# Mutating a nanobody against a Butyrivibrio glycosyl transferase

The target was a group 1 glycosyl transferase from Butyrivibrio sp. YAB3001.

Target sequence: MVTGTNVVVCTSLMECLPTTAIEGFMHKCVVIVPDTAGISDYIENGKNGFIYKCNNKEALAESIKYVIDNREAMAEVKEEARKTYERFFQYDSLRKAFLKELSIKE

Starting nanobody, numbered sequentially rather than by an antibody scheme: DVQLQESGGGLVQAGGSLRLSCAASGSISKFLHMGWWRQAPGKEREFVARIYRNGHIYLADSVKGRFTISIDSAENTLALQMNRLKPEDTAVYYCFAFYYDVYWGQGTQVTVSS

Structure prediction before any mutation:
């Protein structure tokens, strides 16, 4: 999942644990998640991460293409990812509240 | 839901020009990128041009120097200016756009006669 730009790609509900995306934010990675993932509520597409239509391989490919073709802009996206982590997930109480909310919605 | 509609296709003699337009049902400023693909009879759909939200432009080698892609924010349209057209440019041209899903237009026919 990690490339030269430290990209974290979540491809399905089954394999995209919320903690994987949170760790991506923590480590200044470019995070790409499907629109059905609860973590997508914290992403403004193109600013602090990317969202793609769930189960749509063409949409996922277009998100990845944007990242590859705009590597210079990814420095800002990675900084915004870290800010997202710090704002919403850095403290145990906030992270635990988010994860509990996801299990309730399920 | 986004709908894309191409216009501006037609018949033109080799060496001529055409300008294609693609209108979107919502604001095009939200898309991460838009572009054009084309498909000739019996061939696979091929990439022509792409423009990213930040202004980066990518053109297929076969059209560099002849085609220009642009966004008109006031008209809410994507355009493809096609100059010095050749018979091998004959194809159905499709507009596409991406935000988190992929959207395609219905296509517009461009025919270049010798």
């Amino acid at each position: 999942m990690v490339t030269g730009t430290n990209v974290v790609v979540c491809t399905s509900l089954m394999e995209c644990l919320p903690t994987t995306a949170i760790e991506g934010f923590m480590h200044k990675c470019v995070v790409i998640v499907p629109d059905t993932a609860g973590i997508s509520d914290y992403i403004e597409n193109g600013k602090n991460g990317f969202i793609y239509k769930c189960n749509n391989k063409e949409a996922l490919a277009e998100s990845i293409k944007y990242v590859i073709d705009n590597r210079e802009a990814m420095a800002e996206v990675k900084e915004e990812a870290r800010k997202t982590y710090e704002r919403f997930f850095q403290y145990d109480s906030l992270r635990k509240a988010f994860l509990k909310e996801l299990s309730i919605k399920e | 839901d986004v709908q894309l509609q191409e216009s501006g296709g037609g018949l033109v003699q080799a060496g001529g020009s055409l300008r294609l337009s693609c209108a979107a049902s919502g604001s095009i400023s939200k898309f991460l990128h838009m572009g054009w693909w084309r498909q000739a009879p019996g061939k696979e759909r091929e990439f022509v041009a792409r423009i990213y939200r930040n202004g980066h432009i990518y053109l297929a080698d076969s059209v560099k120097g002849r085609f220009t892609i642009s966004i008109d924010s006031a008209e809410n349209t994507l355009a493809l200016q096609m100059n010095r057209l050749k018979p091998e440019d004959t194809a159905v041209y499709y507009c596409f756009a991406f935000y988190y899903d992929v959207y395609w237009g219905q296509g517009t026919q461009v025919t270049v006669s010798s």

All structures and binding effects described here were predicted by computation, and none was measured.

## CDR2 and the target's helical face

Round 1 introduced R50->I in CDR2 and F98->R in CDR3 of the starting nanobody, the first parent. R50 had formed a salt bridge with target E62 while lying against the like-charged K65, and F98 had rested on target A59, E62 and S63. Computed binding fell sharply, and the mutations were dropped. The model could not place the variant reliably. Losing either the charge pair or the aromatic packing could have been responsible.

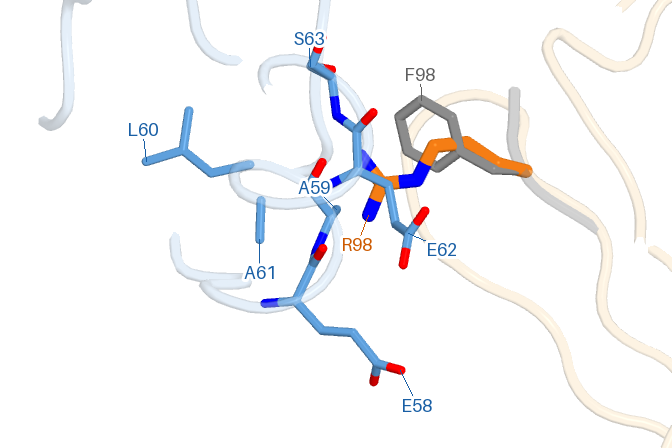
F98->R overlaid on the parent's pose, with the old side chain in gray, the new one in orange and target residues E58 to S63 in blue. Each close-up shows one of several predicted models, with close polar atoms joined by dashes; a bond that most other predictions lack is treated as absent in the text.

Round 2 made Y52->T and N54->R in CDR2. The binder's Y52 had lain against target Y66 and D69 and hydrogen-bonded to D69, while N54 had bonded to target N70. The variant ranked far below the parent. No dependable pose emerged, but threonine was probably too short to replace the tyrosine, and arginine may have been too long for the asparagine's place.

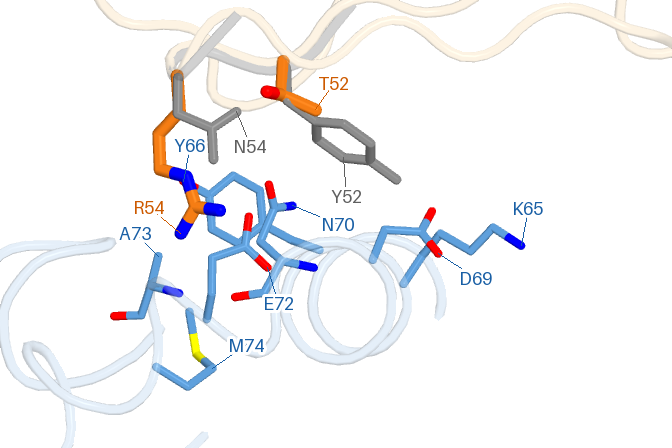
Y52->T and N54->R superimposed on the parent's pose, near target Y66, D69 and N70.

Round 3 paired H33->F in CDR1 with Y58->H in CDR2. H33 had touched and hydrogen-bonded to target E62, and Y58 had leaned on target D69, bonding to its backbone. By the model, this variant was less likely to bind. Its placement was uncertain. Histidine may have fallen short of the backbone that tyrosine reached, or a rigid, nonpolar ring may have fitted poorly beside E62.

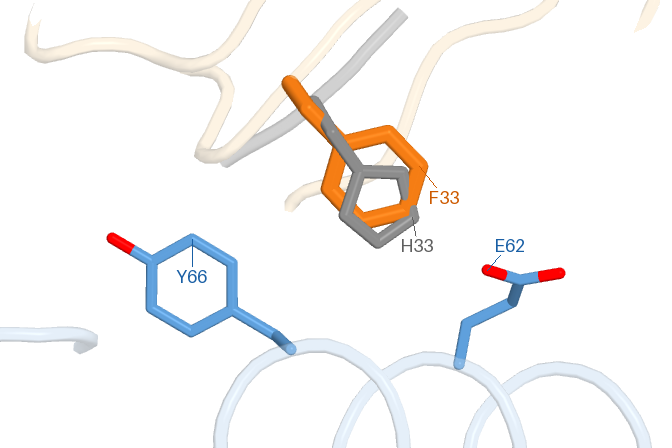
H33->F beside target E62 and Y66.

## CDR3 and the edges of the site

Round 4 tested H56->K in CDR2 and Y100->Q in CDR3. H56 had hydrogen-bonded to target N70 and E72. Y100 had covered target D35, I51, Y52 and K53, with a backbone-to-backbone hydrogen bond to K53. The pair ranked higher and became the parent. K56 formed a salt bridge with target E72 and bonded to the backbone of D69, while Q100 kept only the I51 contact and the backbone bond. The new charge pair plausibly helped and the large ring seemed dispensable, though neither mutation was tested alone.

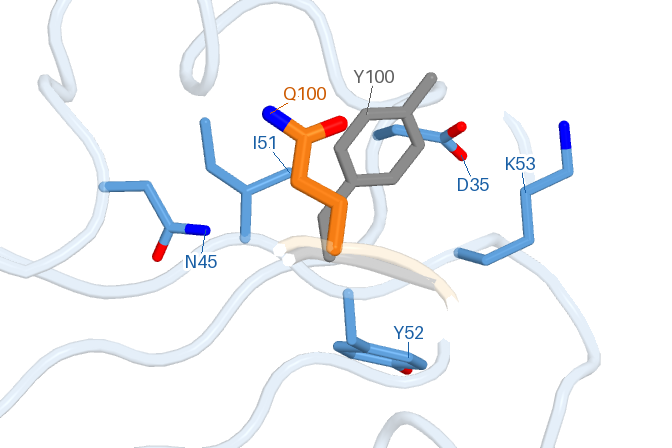
Y100->Q among target D35, N45, I51, Y52 and K53.

Round 5 made the single mutation V102->T in CDR3, where valine had sat against target E58 and A59. The change was computed to be unfavorable, so the parent kept its valine. Threonine preserved both contacts and added a hydrogen bond to E58, which left the decline unexplained. One possibility was that this bond did not repay the cost of taking the hydroxyl out of water.

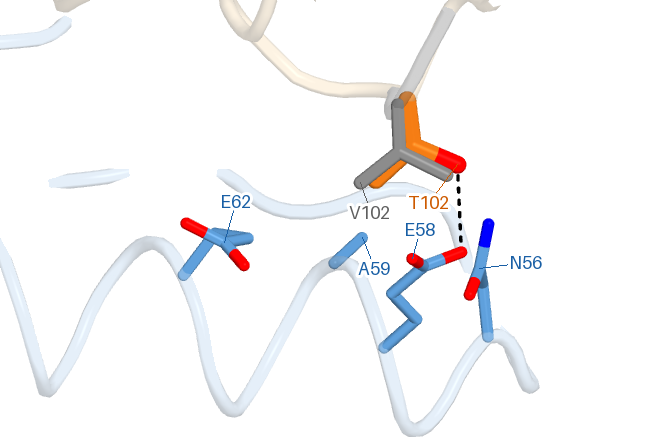
V102->T next to target N56, E58, A59 and E62.

Round 6 combined R53->W in CDR2 with D101->K in CDR3. R53 had only grazed target N45 and G46, whereas D101 had lain against target K53 and hydrogen-bonded to N56. The model judged binding much less likely and gave no trustworthy pose. Replacing a negative charge with a positive one beside the target's lysine was a likely cause, although the bulky tryptophan could also have interfered.

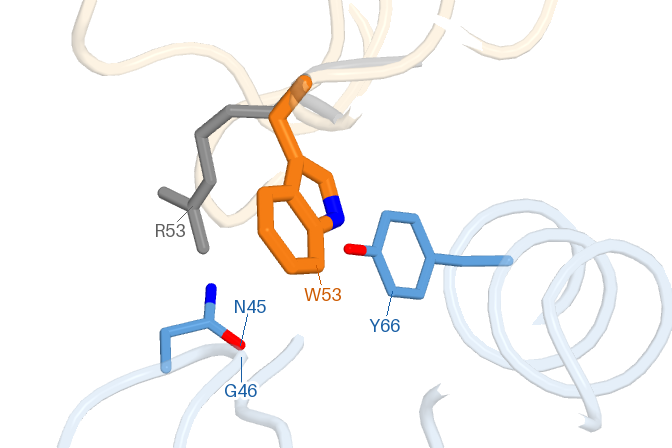
R53->W laid onto the parent's pose, with target N45, G46 and Y66.

Round 7 brought H33->M in CDR1 together with R53->Q in CDR2. The histidine had been hydrogen-bonded to target E62, and the arginine had made only glancing contact with target N45 and G46. Computed binding went up, and both mutations were carried forward. M33 rested on E62 without a hydrogen bond, and Q53 had no lasting contact. Elsewhere, the binder's R50 lost its close charge approach to target K65, and its F96 came off E62. Flexible methionine may have fitted where phenylalanine had not, or reduced repulsion may have helped, but the credit could not be divided.

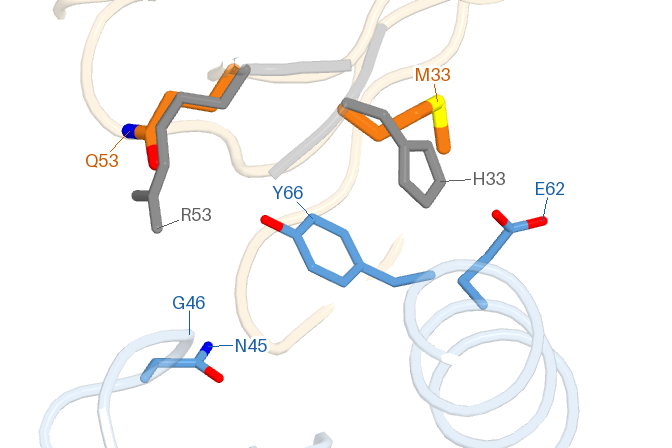
H33->M and R53->Q with target N45, G46, E62 and Y66.

## Aromatic residues along the helix

Round 8 changed CDR3 with F98->K and D101->Y. F98 had covered target A59, E62 and S63, and D101 had touched target K53 and bonded to N56. The result was computed to be strongly unfavorable, leaving the parent unchanged. Without a credible pose, the reason could only be inferred: lysine lacked the ring's flat packing surface, and tyrosine replaced a short acid with a much larger neutral group.

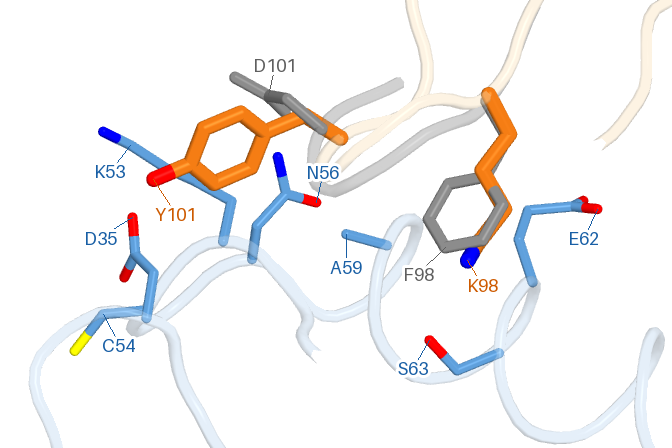
F98->K and D101->Y overlaid on the parent's pose, near target K53, N56, A59, E62 and S63.

Round 9 replaced the CDR2 tyrosines through Y52->Q and Y58->H. In this parent, Y52 had contacted target Y66, D69 and N70 and hydrogen-bonded to D69, while Y58 had rested on D69 and bonded to its backbone. The variant ranked far lower, and the model settled on no clear arrangement. Both replacements could still form hydrogen bonds, suggesting that the reach and ring surface of one or both tyrosines mattered too.

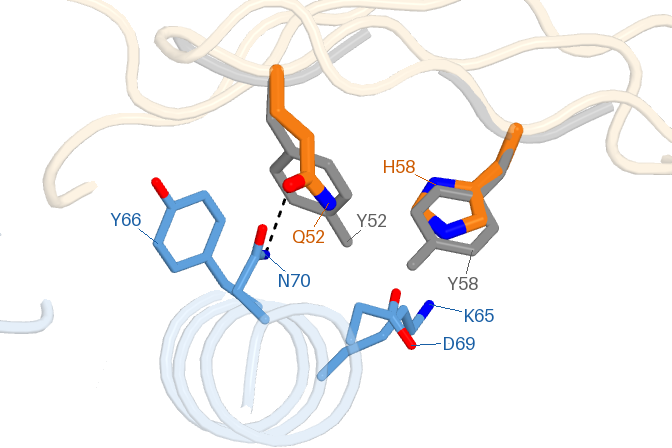
Y52->Q and Y58->H facing target K65, Y66, D69 and N70.

Round 10 tried Y52->S and F98->L. These binder rings had occupied neighboring patches of the target, Y52 over Y66, D69 and N70, and F98 over A59, E62 and S63. Computed binding dropped steeply. No reliable complex was predicted. Serine kept a hydroxyl and leucine stayed hydrophobic, but the smaller side chains probably left gaps along the helix. Every variant lacking the binder's Y52 had fared very poorly, though always with a second mutation present.

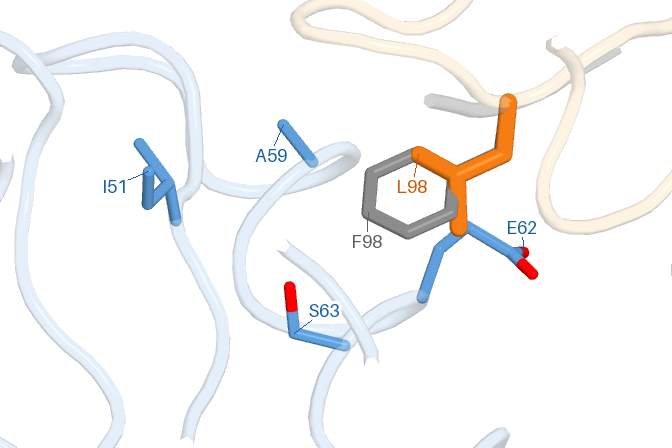
F98->L superimposed on the parent's pose, beside target I51, A59, E62 and S63.

## Charges facing target E62, D69 and E72

Round 11 introduced acids with Y58->E in CDR2 and Y99->D in CDR3. Y58 had engaged target D69 and its backbone, and Y99 had leaned on target N45, bonding to it through its own backbone. This design was less likely to bind, by the model, and was set aside. D99 kept the backbone bond but lost the packing, and the new glutamate sat near the like-charged D69. The salt bridges from binder R50 to target E62 and from binder K56 to target E72 disappeared. R50's charge again neared target K65, and binder F96 returned to E62. Repulsion from the acidic patch may have unsettled CDR2.

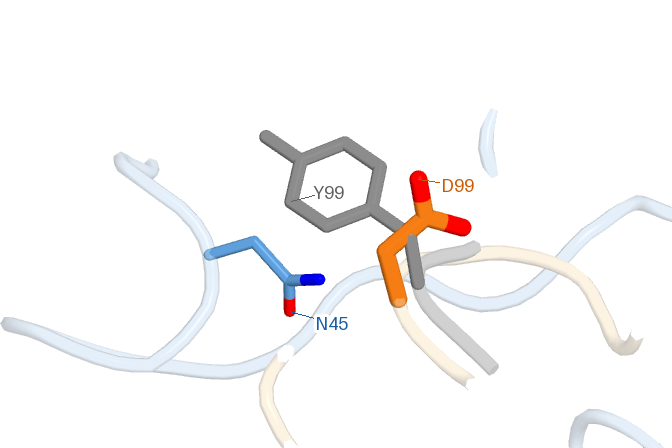
Y99->D beside target N45.

Round 12 made K56->R and Y58->R in CDR2. Both old residues had bonded to the backbone of target D69, with K56 also pairing with target E72 and Y58 resting on D69. The variant ranked below the parent. R58 stayed against D69 and gained a salt bridge to it but lost the backbone bond, whereas R56 kept its backbone bond but lost E72. The charge of binder R50 also came close to target K65. Extra positive charge apparently did not make up for the specific bonds given up.

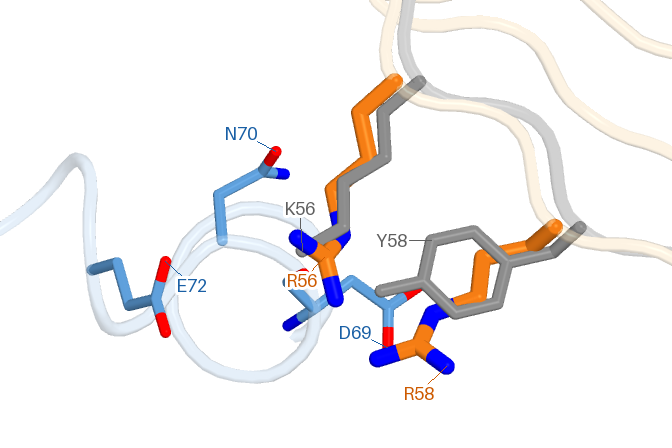
K56->R and Y58->R with target D69, N70 and E72.

Round 13 coupled R50->E with Y99->K. R50 had paired with target E62 and touched K65, and Y99 had held target N45 through packing and a backbone bond. A large fall in computed binding followed. The pose was unresolved, but putting an acid opposite E62 probably turned attraction into repulsion. Losing the ring at binder position 99 may have added to the cost.

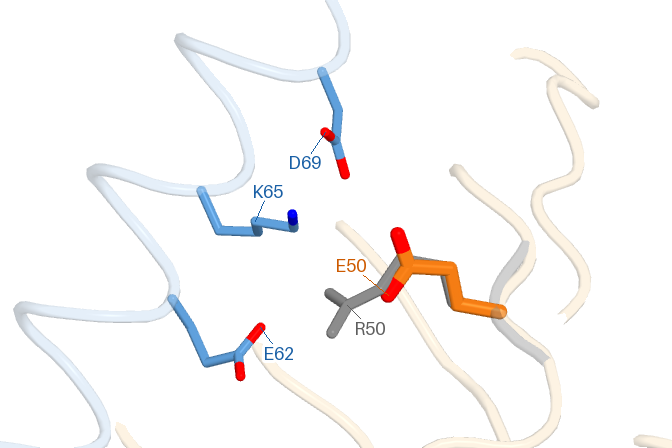
R50->E laid onto the parent's pose, near target E62, K65 and D69.

## CDR3 at the start of the helix

Round 14 tested F98->K alone, replacing the ring that had lain across target A59, E62 and S63. The model rated this variant far less likely to bind and could not position it with confidence. Here the loss belonged to a single mutation, which could also have accounted for round 8. That patch of helix seemed to need a broad nonpolar surface, which a flexible, charged chain could not supply.

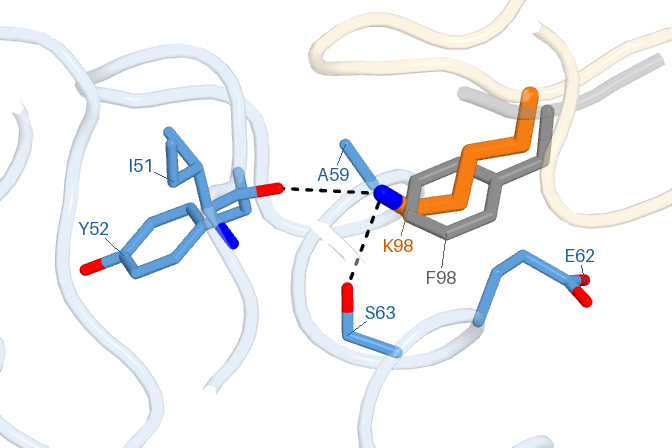
F98->K among target I51, Y52, A59, E62 and S63.

Round 15 altered adjacent residues with D101->L and V102->Q. D101 had contacted target K53 and bonded to N56, and V102 had rested on target E58 and A59. The pair was computed to be highly unfavorable, and the parent stood. No convincing pose was found. Leucine's side chain could not have bonded to N56, and glutamine may have been too long for the valine's space.

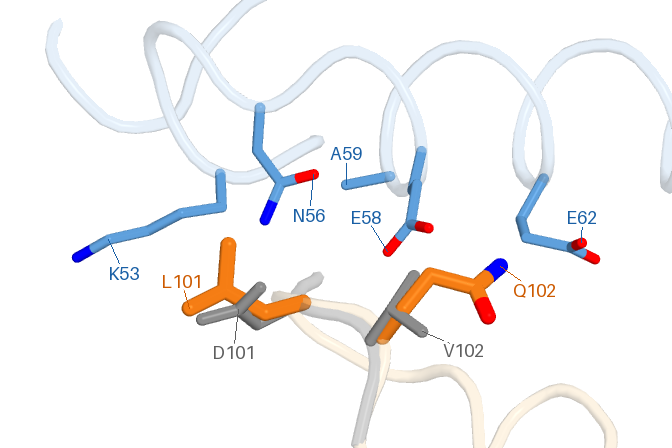
D101->L and V102->Q overlaid on the parent's pose, with target K53, N56, E58 and A59.

Round 16 applied V102->T to the parent from round 7, whose valine still sat against target E58 and A59. It ranked higher and was kept. Threonine retained that packing and hydrogen-bonded to both target N56 and E58, while binder F96 gained contact with target E58 and E62. The same mutation had ranked lower in round 5, where it did not bond to N56. The two parents differed only by H33->M and R53->Q, so those changes may have shifted the fit enough for the hydroxyl to be better satisfied.

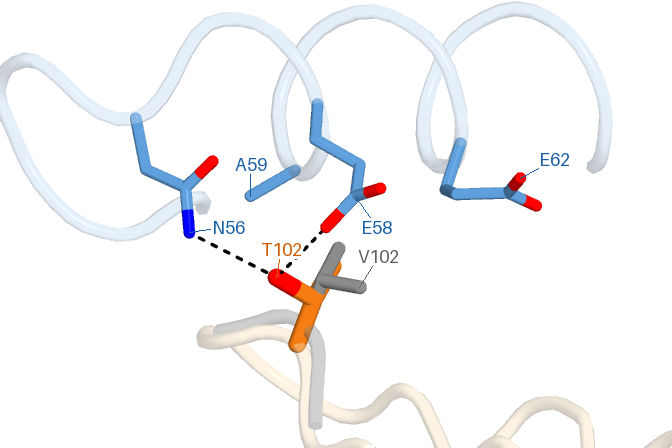
V102->T shown with target N56, E58, A59 and E62.

## The whole interface

The best design came from round 16 and carried H33->M, R53->Q, H56->K, Y100->Q and V102->T. It ranked far above the starting nanobody, and its interface was predicted with confidence.

Final sequence: DVQLQESGGGLVQAGGSLRLSCAASGSISKFLMMGWWRQAPGKEREFVARIYQNGKIYLADSVKGRFTISIDSAENTLALQMNRLKPEDTAVYYCFAFYQDTYWGQGTQVTVSS

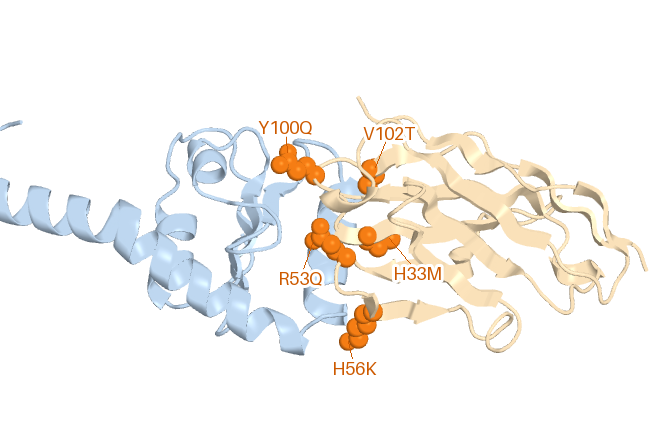
The final complex, with the target in pale blue, the binder in pale orange and the side chains that differ from the start as orange spheres.

Against this target, the predictions favored aromatic side chains along the helix: binder F98 on target A59, E62 and S63, binder Y52 on target Y66, D69 and N70, and binder Y58 on target D69. Of these, only F98 was tested alone. They also favored well-placed positive charges, with binder R50 opposite target E62, despite the nearby K65, and binder K56 opposite target E72. The binder's L32, N54, F96 and W104 made contacts too but were never varied.

In CDR3, the favored design kept backbone bonds from Y99 and Q100 to target N45 and K53, and a short acid at 101 beside target K53 and N56. Binder position 102 suited a small branched residue, with threonine preferred only where it bonded to both target N56 and E58. Binder positions 33, 53 and 100 had room for change, and neither M33 nor Q53 held a steady contact in the final model.

The predictions argued against lysine at binder position 98 and, on the evidence of paired mutations, against shrinking the CDR2 tyrosines, replacing D101 or placing acids opposite target E62 and D69.